User: The target is the CRISPR system Cms protein Csm2 from a Candidatus Aminicenantes bacterium: MNYPKNFSSQSARPTPNNDNKVNEARIKKVLDGDAAEMNKYANELAEYYLPGKENEKLSTSQIRNFLDEIQKMKEFSANKLQLLRPKLAYAAGRHKGRVRDFRDLIEKLIEKTNKDNFDHFKNFVEAIVAYHRFHGGK

The starting design is a 68-residue minibinder: SEIEEYLKEFLKNGSIDALVDFYRLFLEENAGDSKEELEKKLEEILKKFTSDPKKIAELMKIFKSIIQ

In silico complex, binder last:
């Protein structure tokens, strides 16, 4: 047996990070207002969301529609922000791959967004849209 | 079902998190359904757990704004 599954002292199976590029430490820096991290992380995410088949990649229209919903919120509203989550589930359910990873990112962002950092959240989403378009998103 | 437990939690204590999770999971399980199919299915579920027509109408209105 090369790797016994019932090795009782072993708890190394769960990975603290996954391949959907959601990084809580970087999210914290972005929401705290670190503009350099915002641009670097947004650019990396935009590149990650771009490749794939048409139904697996994040399209420019999908991400821009989401940005439009956020921009309608003139002021922070916890209830309105929470209602974006099922809107993303509806959109993600119609597509595969990177749309779902984008949903996971936004879920984590919303969890950590409050009145004080709401503008940083909006700026970050806008930066992702801008870099996605820059890298040739449709 | 797990989805229905979130609805029960919302109806019992008004938890917005429970309502959000209910809508999210409902939409994930019924991915690909038309808006009309989603609305019919949702209304049937809501009627199982409340007979209050004002509450049903309010929850349907919120749902319609989610999928518009």
């Amino acid at each position: 047996m090369n790797y016994p599954k019932n090795f009782s002292s072993q708890s190394a199976r769960p990975t603290p990070n996954n391949d959907n590029k959601v990084n809580e430490a970087r999210i914290k820096k972005v929401l705290d207002g670190d503009a350099a991290e915002m641009n670097k992380y947004a650019n990396e995410l935009a590149e990650y969301y771009l490749p794939g088949k048409e139904n697996e990649k994040l399209s420019t229209s999908q991400i821009r529609n989401f940005l439009d919903e956020i921009q309608k919120m003139k002021e922070f509203s916890a209830n309105k922000l929470q209602l974006l989550r099922p809107k993303l589930a509806y959109a993600a359910g119609r597509h595969k791959g990177r749309v779902r990873d984008f949903r996971d990112l936004i879920e984590k962002l919303i969890e950590k967004t409050n009145k004080d950092n709401f503008d940083h959240f909006k700026n970050f989403v806008e930066a992702i849209v801008a870099y996605h378009r820059f890298h040739g998103g449709k | 079902s797990e989805i229905e437990e979130y609805l029960k939690e919302f109806l019992k204590n008004g938890s917005i998190d429970a309502l959000v999770d209910f809508y999210r999971l409902f939409l994930e399980e019924n991915a690909g359904d038309s808006k009309e199919e989603l609305e019919k299915k949702l209304e049937e579920i809501l009627k199982k757990f409340t007979s209050d027509p004002k509450k049903i109408a309010e929850l349907m209105k919120i749902f319609k704004s989610i999928i518009q």

Where does it sit?

Expert: On a helical patch where the target's Pro86, Ala89 and Tyr90 offer nonpolar surface, bordered by positively charged Arg85, Lys87, Arg94 and Arg103. The binder's second helix makes most of the contacts. All structures are predicted, and every verdict on binding is computed from them rather than measured.

User: The first round makes the binder replacements R24Y, D33Y and I62V. Arg24 rests on target Ala89 near Arg85, Asp33 has a backbone hydrogen bond with target Arg94, and Ile62 grazes target Leu83. What happens to the interaction?

Expert: It is predicted to loosen, so the start remains the baseline. The variant cannot be placed reliably, which leaves the cause open.

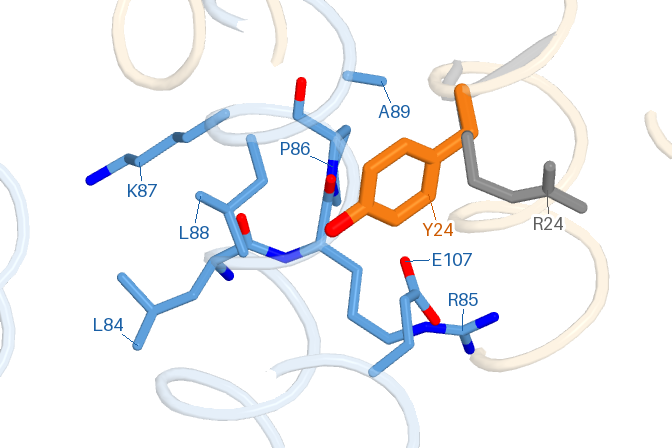
R24Y overlaid on the earlier pose near target Arg85, Pro86 and Ala89, with the old side chain gray, the new one orange and target residues blue. These views use one predicted model apiece and draw its polar contacts as dashes; the text follows the consensus of the predictions, so the two can differ.

User: Next come D17K and R24V. Asp17 brushes target Gln82, and Arg24 lies by target Arg85 and Ala89. Stronger or weaker?

Expert: Much stronger in the prediction, and this becomes the baseline. Val24 packs against target Arg85 and Pro86, and binder Val20 also reaches Pro86. Trading a repelling charge for a compact nonpolar group plausibly helps, although Lys17 brings its own positive charge near Arg85 and neither replacement is tested alone.

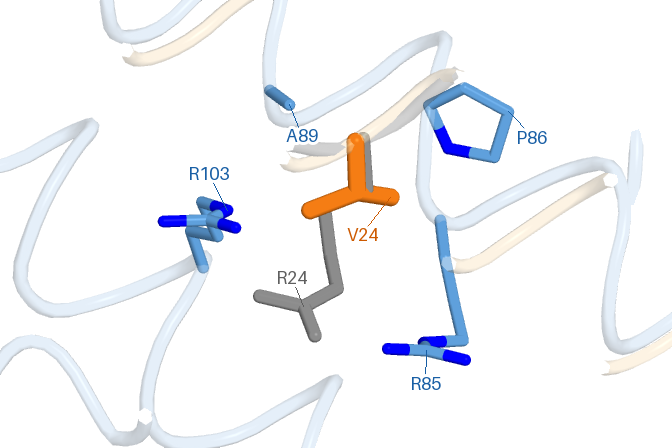
R24V, with the old binder overlaid on the new pose, by target Arg85, Pro86 and Ala89.

User: How do E28Q and I67N affect affinity? Glu28 forms a salt bridge with target Arg103, and Ile67 leans on target Tyr90.

Expert: Predicted affinity decreases, so both are dropped. Gln28 hardly reaches Arg103, while Asn67 still meets Tyr90. Losing the charge pair and putting a polar group against the ring may outweigh a new backbone hydrogen bond between binder Gly32 and target Gly93.

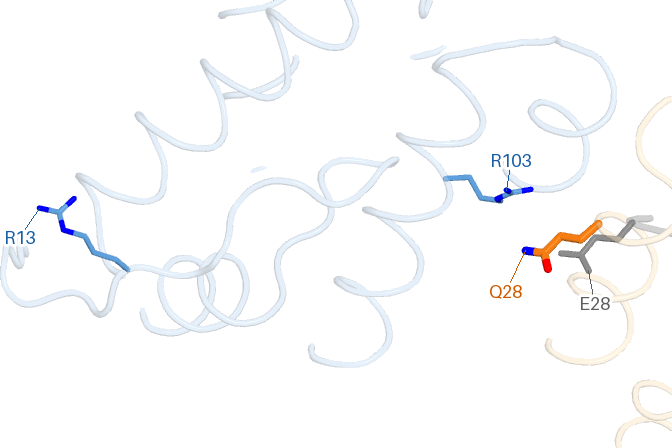
E28Q with target Arg13 and Arg103.

User: Do E2I and A31K raise, lower or preserve binding? Glu2 has no lasting target contact, and Ala31 sits on target Gly93.

Expert: They raise predicted binding, and both join the baseline. Ile2 makes no steady contact and Lys31 still sits on Gly93, so the contacts don't explain the gain.

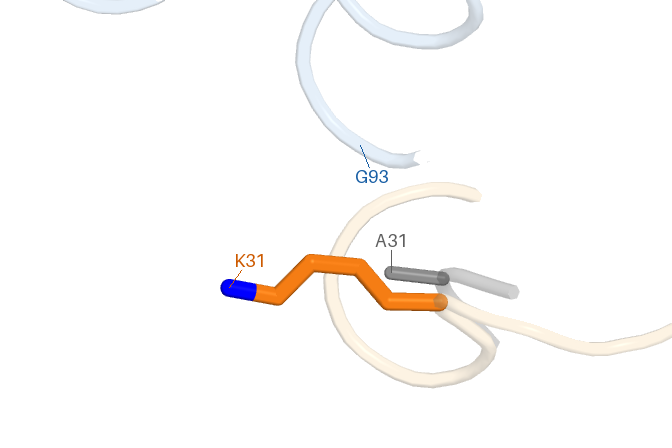
A31K beside target Gly93.

User: Binder Val20 nestles among target Gln82, Leu83, Arg85 and Pro86, and binder Asp21 forms a salt bridge with Arg85. Does V20P with D21L make a stronger binder?

Expert: No, it is predicted to be far weaker and is discarded. The pose shifts: Pro20 keeps only Gln82 and Pro86, and Leu21 meets target Tyr3 and Phe7. The lost salt bridge and proline's tendency to disrupt helices are both plausible causes.

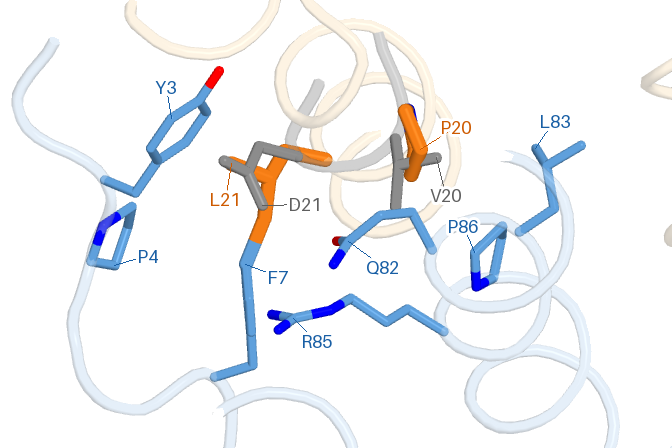
V20P and D21L with target Tyr3, Phe7, Gln82, Arg85 and Pro86.

User: Do K17Y and D21S compromise recognition? Lys17 lies near the like charge of target Arg85, which Asp21 pairs with.

Expert: Yes, predicted recognition suffers badly, and the baseline stays. No dependable pose emerges. Serine cannot form the salt bridge, which again suggests that Asp21 matters, though Tyr17 may contribute.

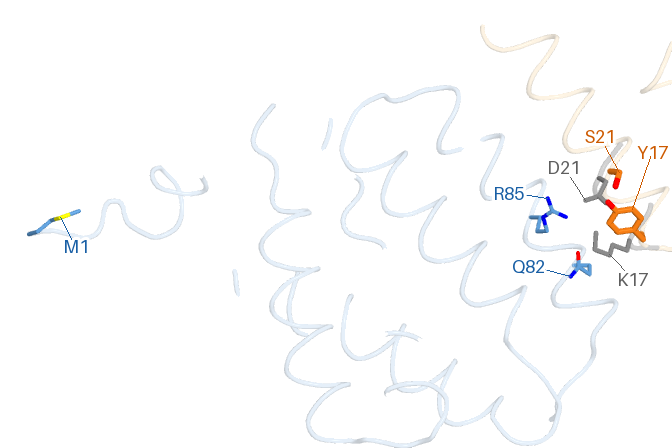
K17Y and D21S with target Gln82 and Arg85.

User: What do Y6F, E28R and I66E do to the interaction? Tyr6 has no steady target contact, Glu28 pairs with target Arg103, and Ile66 covers target Pro86 and Lys87.

Expert: The modelled interaction loosens greatly, so none is kept. The binder shifts, Phe6 and Arg28 have no lasting target partner, and Glu66 retains only Pro86. Reversing the charge facing Arg103 and charging a nonpolar contact could both be costly.

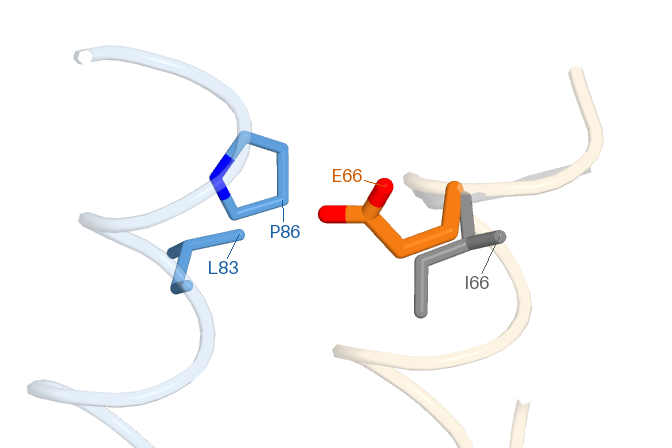
I66E, with the old binder overlaid on the new pose, by target Leu83 and Pro86.

User: Now V24Q and E28D, where Val24 touches target Arg85 and Pro86 and Glu28 pairs with target Arg103. Stronger or weaker?

Expert: Far weaker by prediction, leaving the baseline unchanged. There is no trustworthy pose to inspect, but polar glutamine may suit valine's spot poorly, and the shorter acid could also play a part.

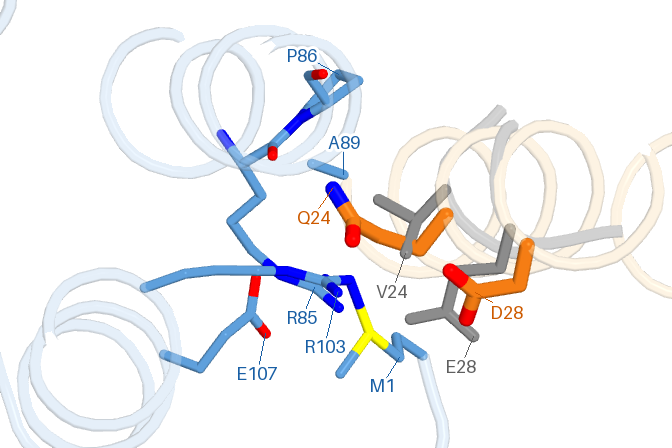
V24Q and E28D overlaid on the earlier pose, by target Arg85, Pro86 and Arg103.

User: How does E28D affect affinity when combined with K31A? Glu28 packs and pairs with target Arg103, and Lys31 touches target Gly93.

Expert: There is no discernible effect on predicted affinity, so the baseline stands. Asp28 keeps the salt bridge and Ala31 keeps Gly93. Either acid seems to serve, which points to Gln24 as the likelier problem in the previous round.

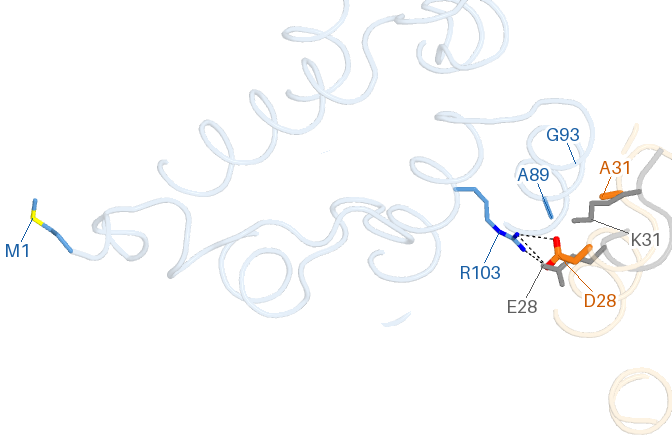
E28D and K31A with target Ala89, Gly93 and Arg103.

User: Do V24D and I67V raise, lower or preserve binding? Val24 lies against target Arg85 and Pro86, and Ile67 against target Tyr90.

Expert: They sharply lower predicted binding and are set aside. The variant's placement is uncertain. Despite the nearby arginines, binder position 24 may need nonpolar packing more than an opposite charge, though trimming Ile67 could also hurt.

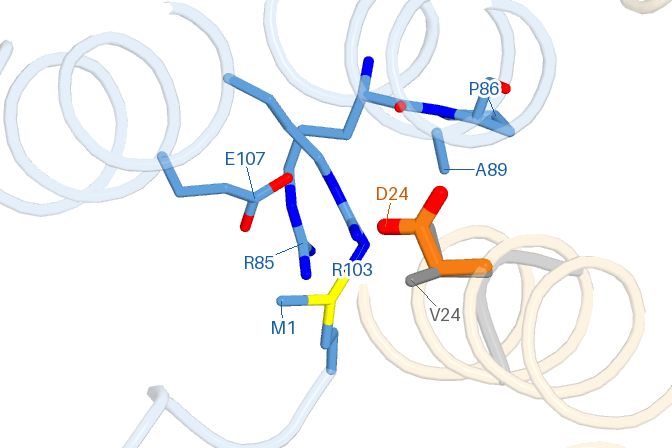
V24D overlaid on the earlier pose, by target Arg85, Pro86, Ala89 and Arg103.

User: Binder Ile16 touches target Asn79, and binder Ile67 touches target Tyr90. Is the variant with I16L and I67L stronger?

Expert: No, it is predicted to be weaker and is not kept. Both leucines retain those partners, but the pose shifts. Side-chain shape may matter, although the contacts give no clear explanation.

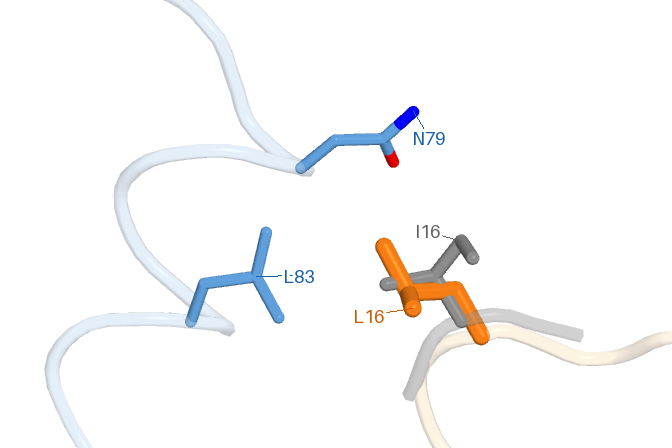
I16L with target Asn79 and Leu83.

User: Do V20Y, E28L and D33R compromise recognition? Val20 contacts target Gln82, Leu83, Arg85 and Pro86, Glu28 pairs with target Arg103, and Asp33 hydrogen-bonds with target Arg94.

Expert: Yes, severely in the prediction, so the baseline holds. No convincing pose is found. Tyrosine may be too bulky, leucine cannot form a salt bridge, and Arg33 could repel Arg94, but these effects cannot be separated.

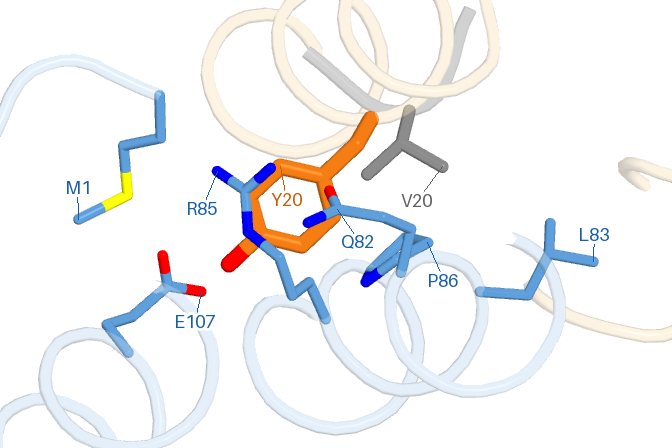
V20Y overlaid on the earlier pose, by target Gln82, Leu83, Arg85 and Pro86.

User: What do K17M and L27F do to the interaction? Lys17 is near target Arg85, and Leu27 rests on target Pro86 and Tyr90.

Expert: They are predicted to loosen it, and both are dropped. Met17 meets target Gln82, while Phe27 adds target Ala89 to leucine's partners. These contacts don't explain the loss, though the larger ring might fit less comfortably.

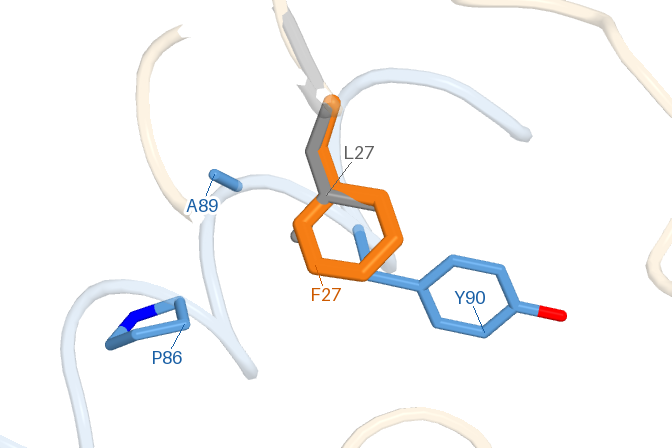
L27F, with the old binder overlaid on the new pose, by target Pro86, Ala89 and Tyr90.

User: Consider F10Y, V20A and E28D. Phe10 has no steady target contact, Val20 touches target Gln82, Leu83, Arg85 and Pro86, and Glu28 pairs with target Arg103. Stronger or weaker?

Expert: Stronger, as modelled, and all three enter the baseline. Tyr10 stays off the interface, Ala20 touches only Gln82, and Asp28 keeps the salt bridge. The pose shifts, bringing binder Ile16 onto target Leu83 and binder Lys17 onto target Gln82. The smaller alanine may let the helix settle differently, but its effect is not isolated.

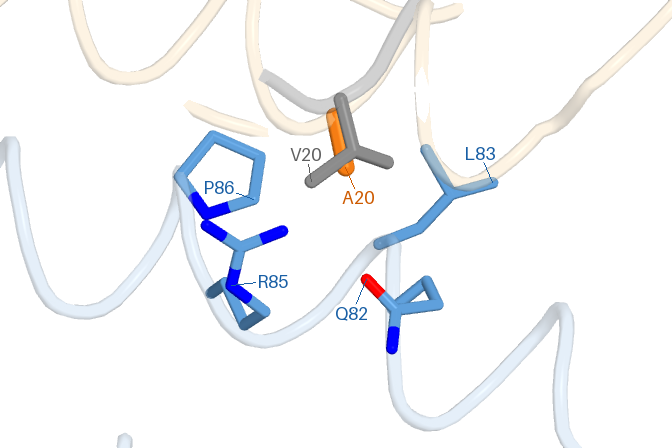
V20A with target Gln82, Leu83, Arg85 and Pro86.

User: How do L19M and V24L affect affinity? Leu19 has no lasting target contact, and Val24 now touches target Arg85, Pro86 and Ala89.

Expert: Computed affinity decreases, so neither is retained. Met19 grazes target Leu83, while Leu24 reaches target Arg103 but loses Pro86. Being nonpolar may not be enough here without valine's compact shape.

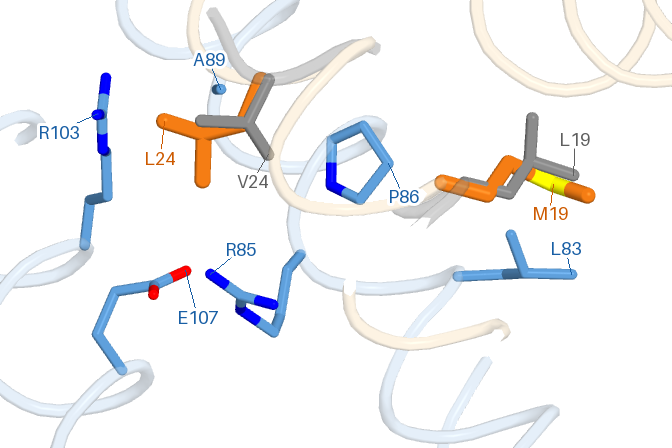
V24L and L19M with target Leu83, Arg85, Pro86, Ala89 and Arg103.

User: Do V24K and K31P raise, lower or preserve binding? Val24 sits on target Arg85, Pro86 and Ala89, and Lys31 on target Gly93.

Expert: They lower predicted binding, and the baseline stays. Lys24 touches target Pro86 and Glu107 but loses Arg85 and Ala89, and Pro31 only skims target Gly93 and Arg94. A long cation may fit poorly among arginines, and proline may constrain the binder's loop.

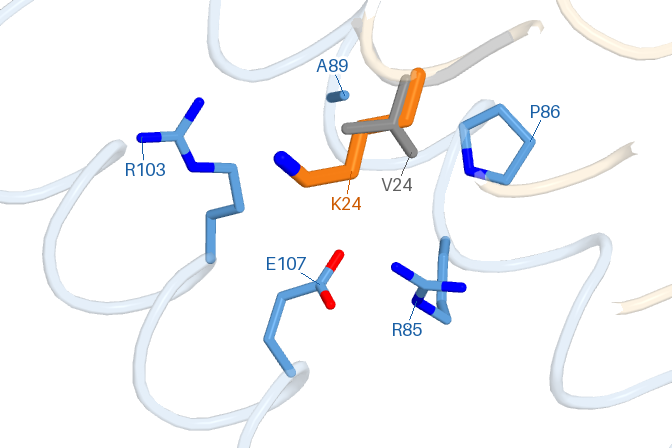
V24K with target Arg85, Pro86, Ala89 and Glu107.

User: Which design comes out best overall?

Expert: The one carrying E2I, F10Y, D17K, V20A, R24V, E28D and A31K. Its interface is modelled with confidence, and its predicted binding is far better than the start's.

Its sequence is: SIIEEYLKEYLKNGSIKALADFYVLFLDENKGDSKEELEKKLEEILKKFTSDPKKIAELMKIFKSIIQ

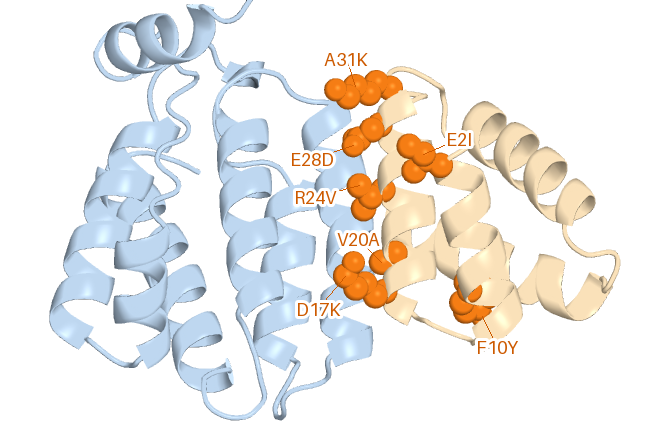
The whole final complex, with the target pale blue, the binder pale orange and side chains that differ from the start as orange spheres.

User: What does this target want from a binder?

Expert: The predictions favor a nonpolar core flanked by acids, though the replacements come in groups, so individual preferences are inferred. Binder Tyr23, Val24, Leu27 and Ile66 cover target Pro86, while binder Leu27, Lys35, Leu38 and Ile67 pack around target Tyr90. At the edges, binder Asp21 pairs with target Arg85, Asp or Glu at binder position 28 pairs with target Arg103, and binder Asp33 has a backbone hydrogen bond with target Arg94.

On the binder, the predictions favor compact valine at 24, alanine or valine at 20, leucine at 27, and isoleucine at 16, 66 and 67. They disfavor designs that lose either salt bridge, put charged, polar or larger side chains at 24, place proline or tyrosine at 20, or make 66 or 67 polar.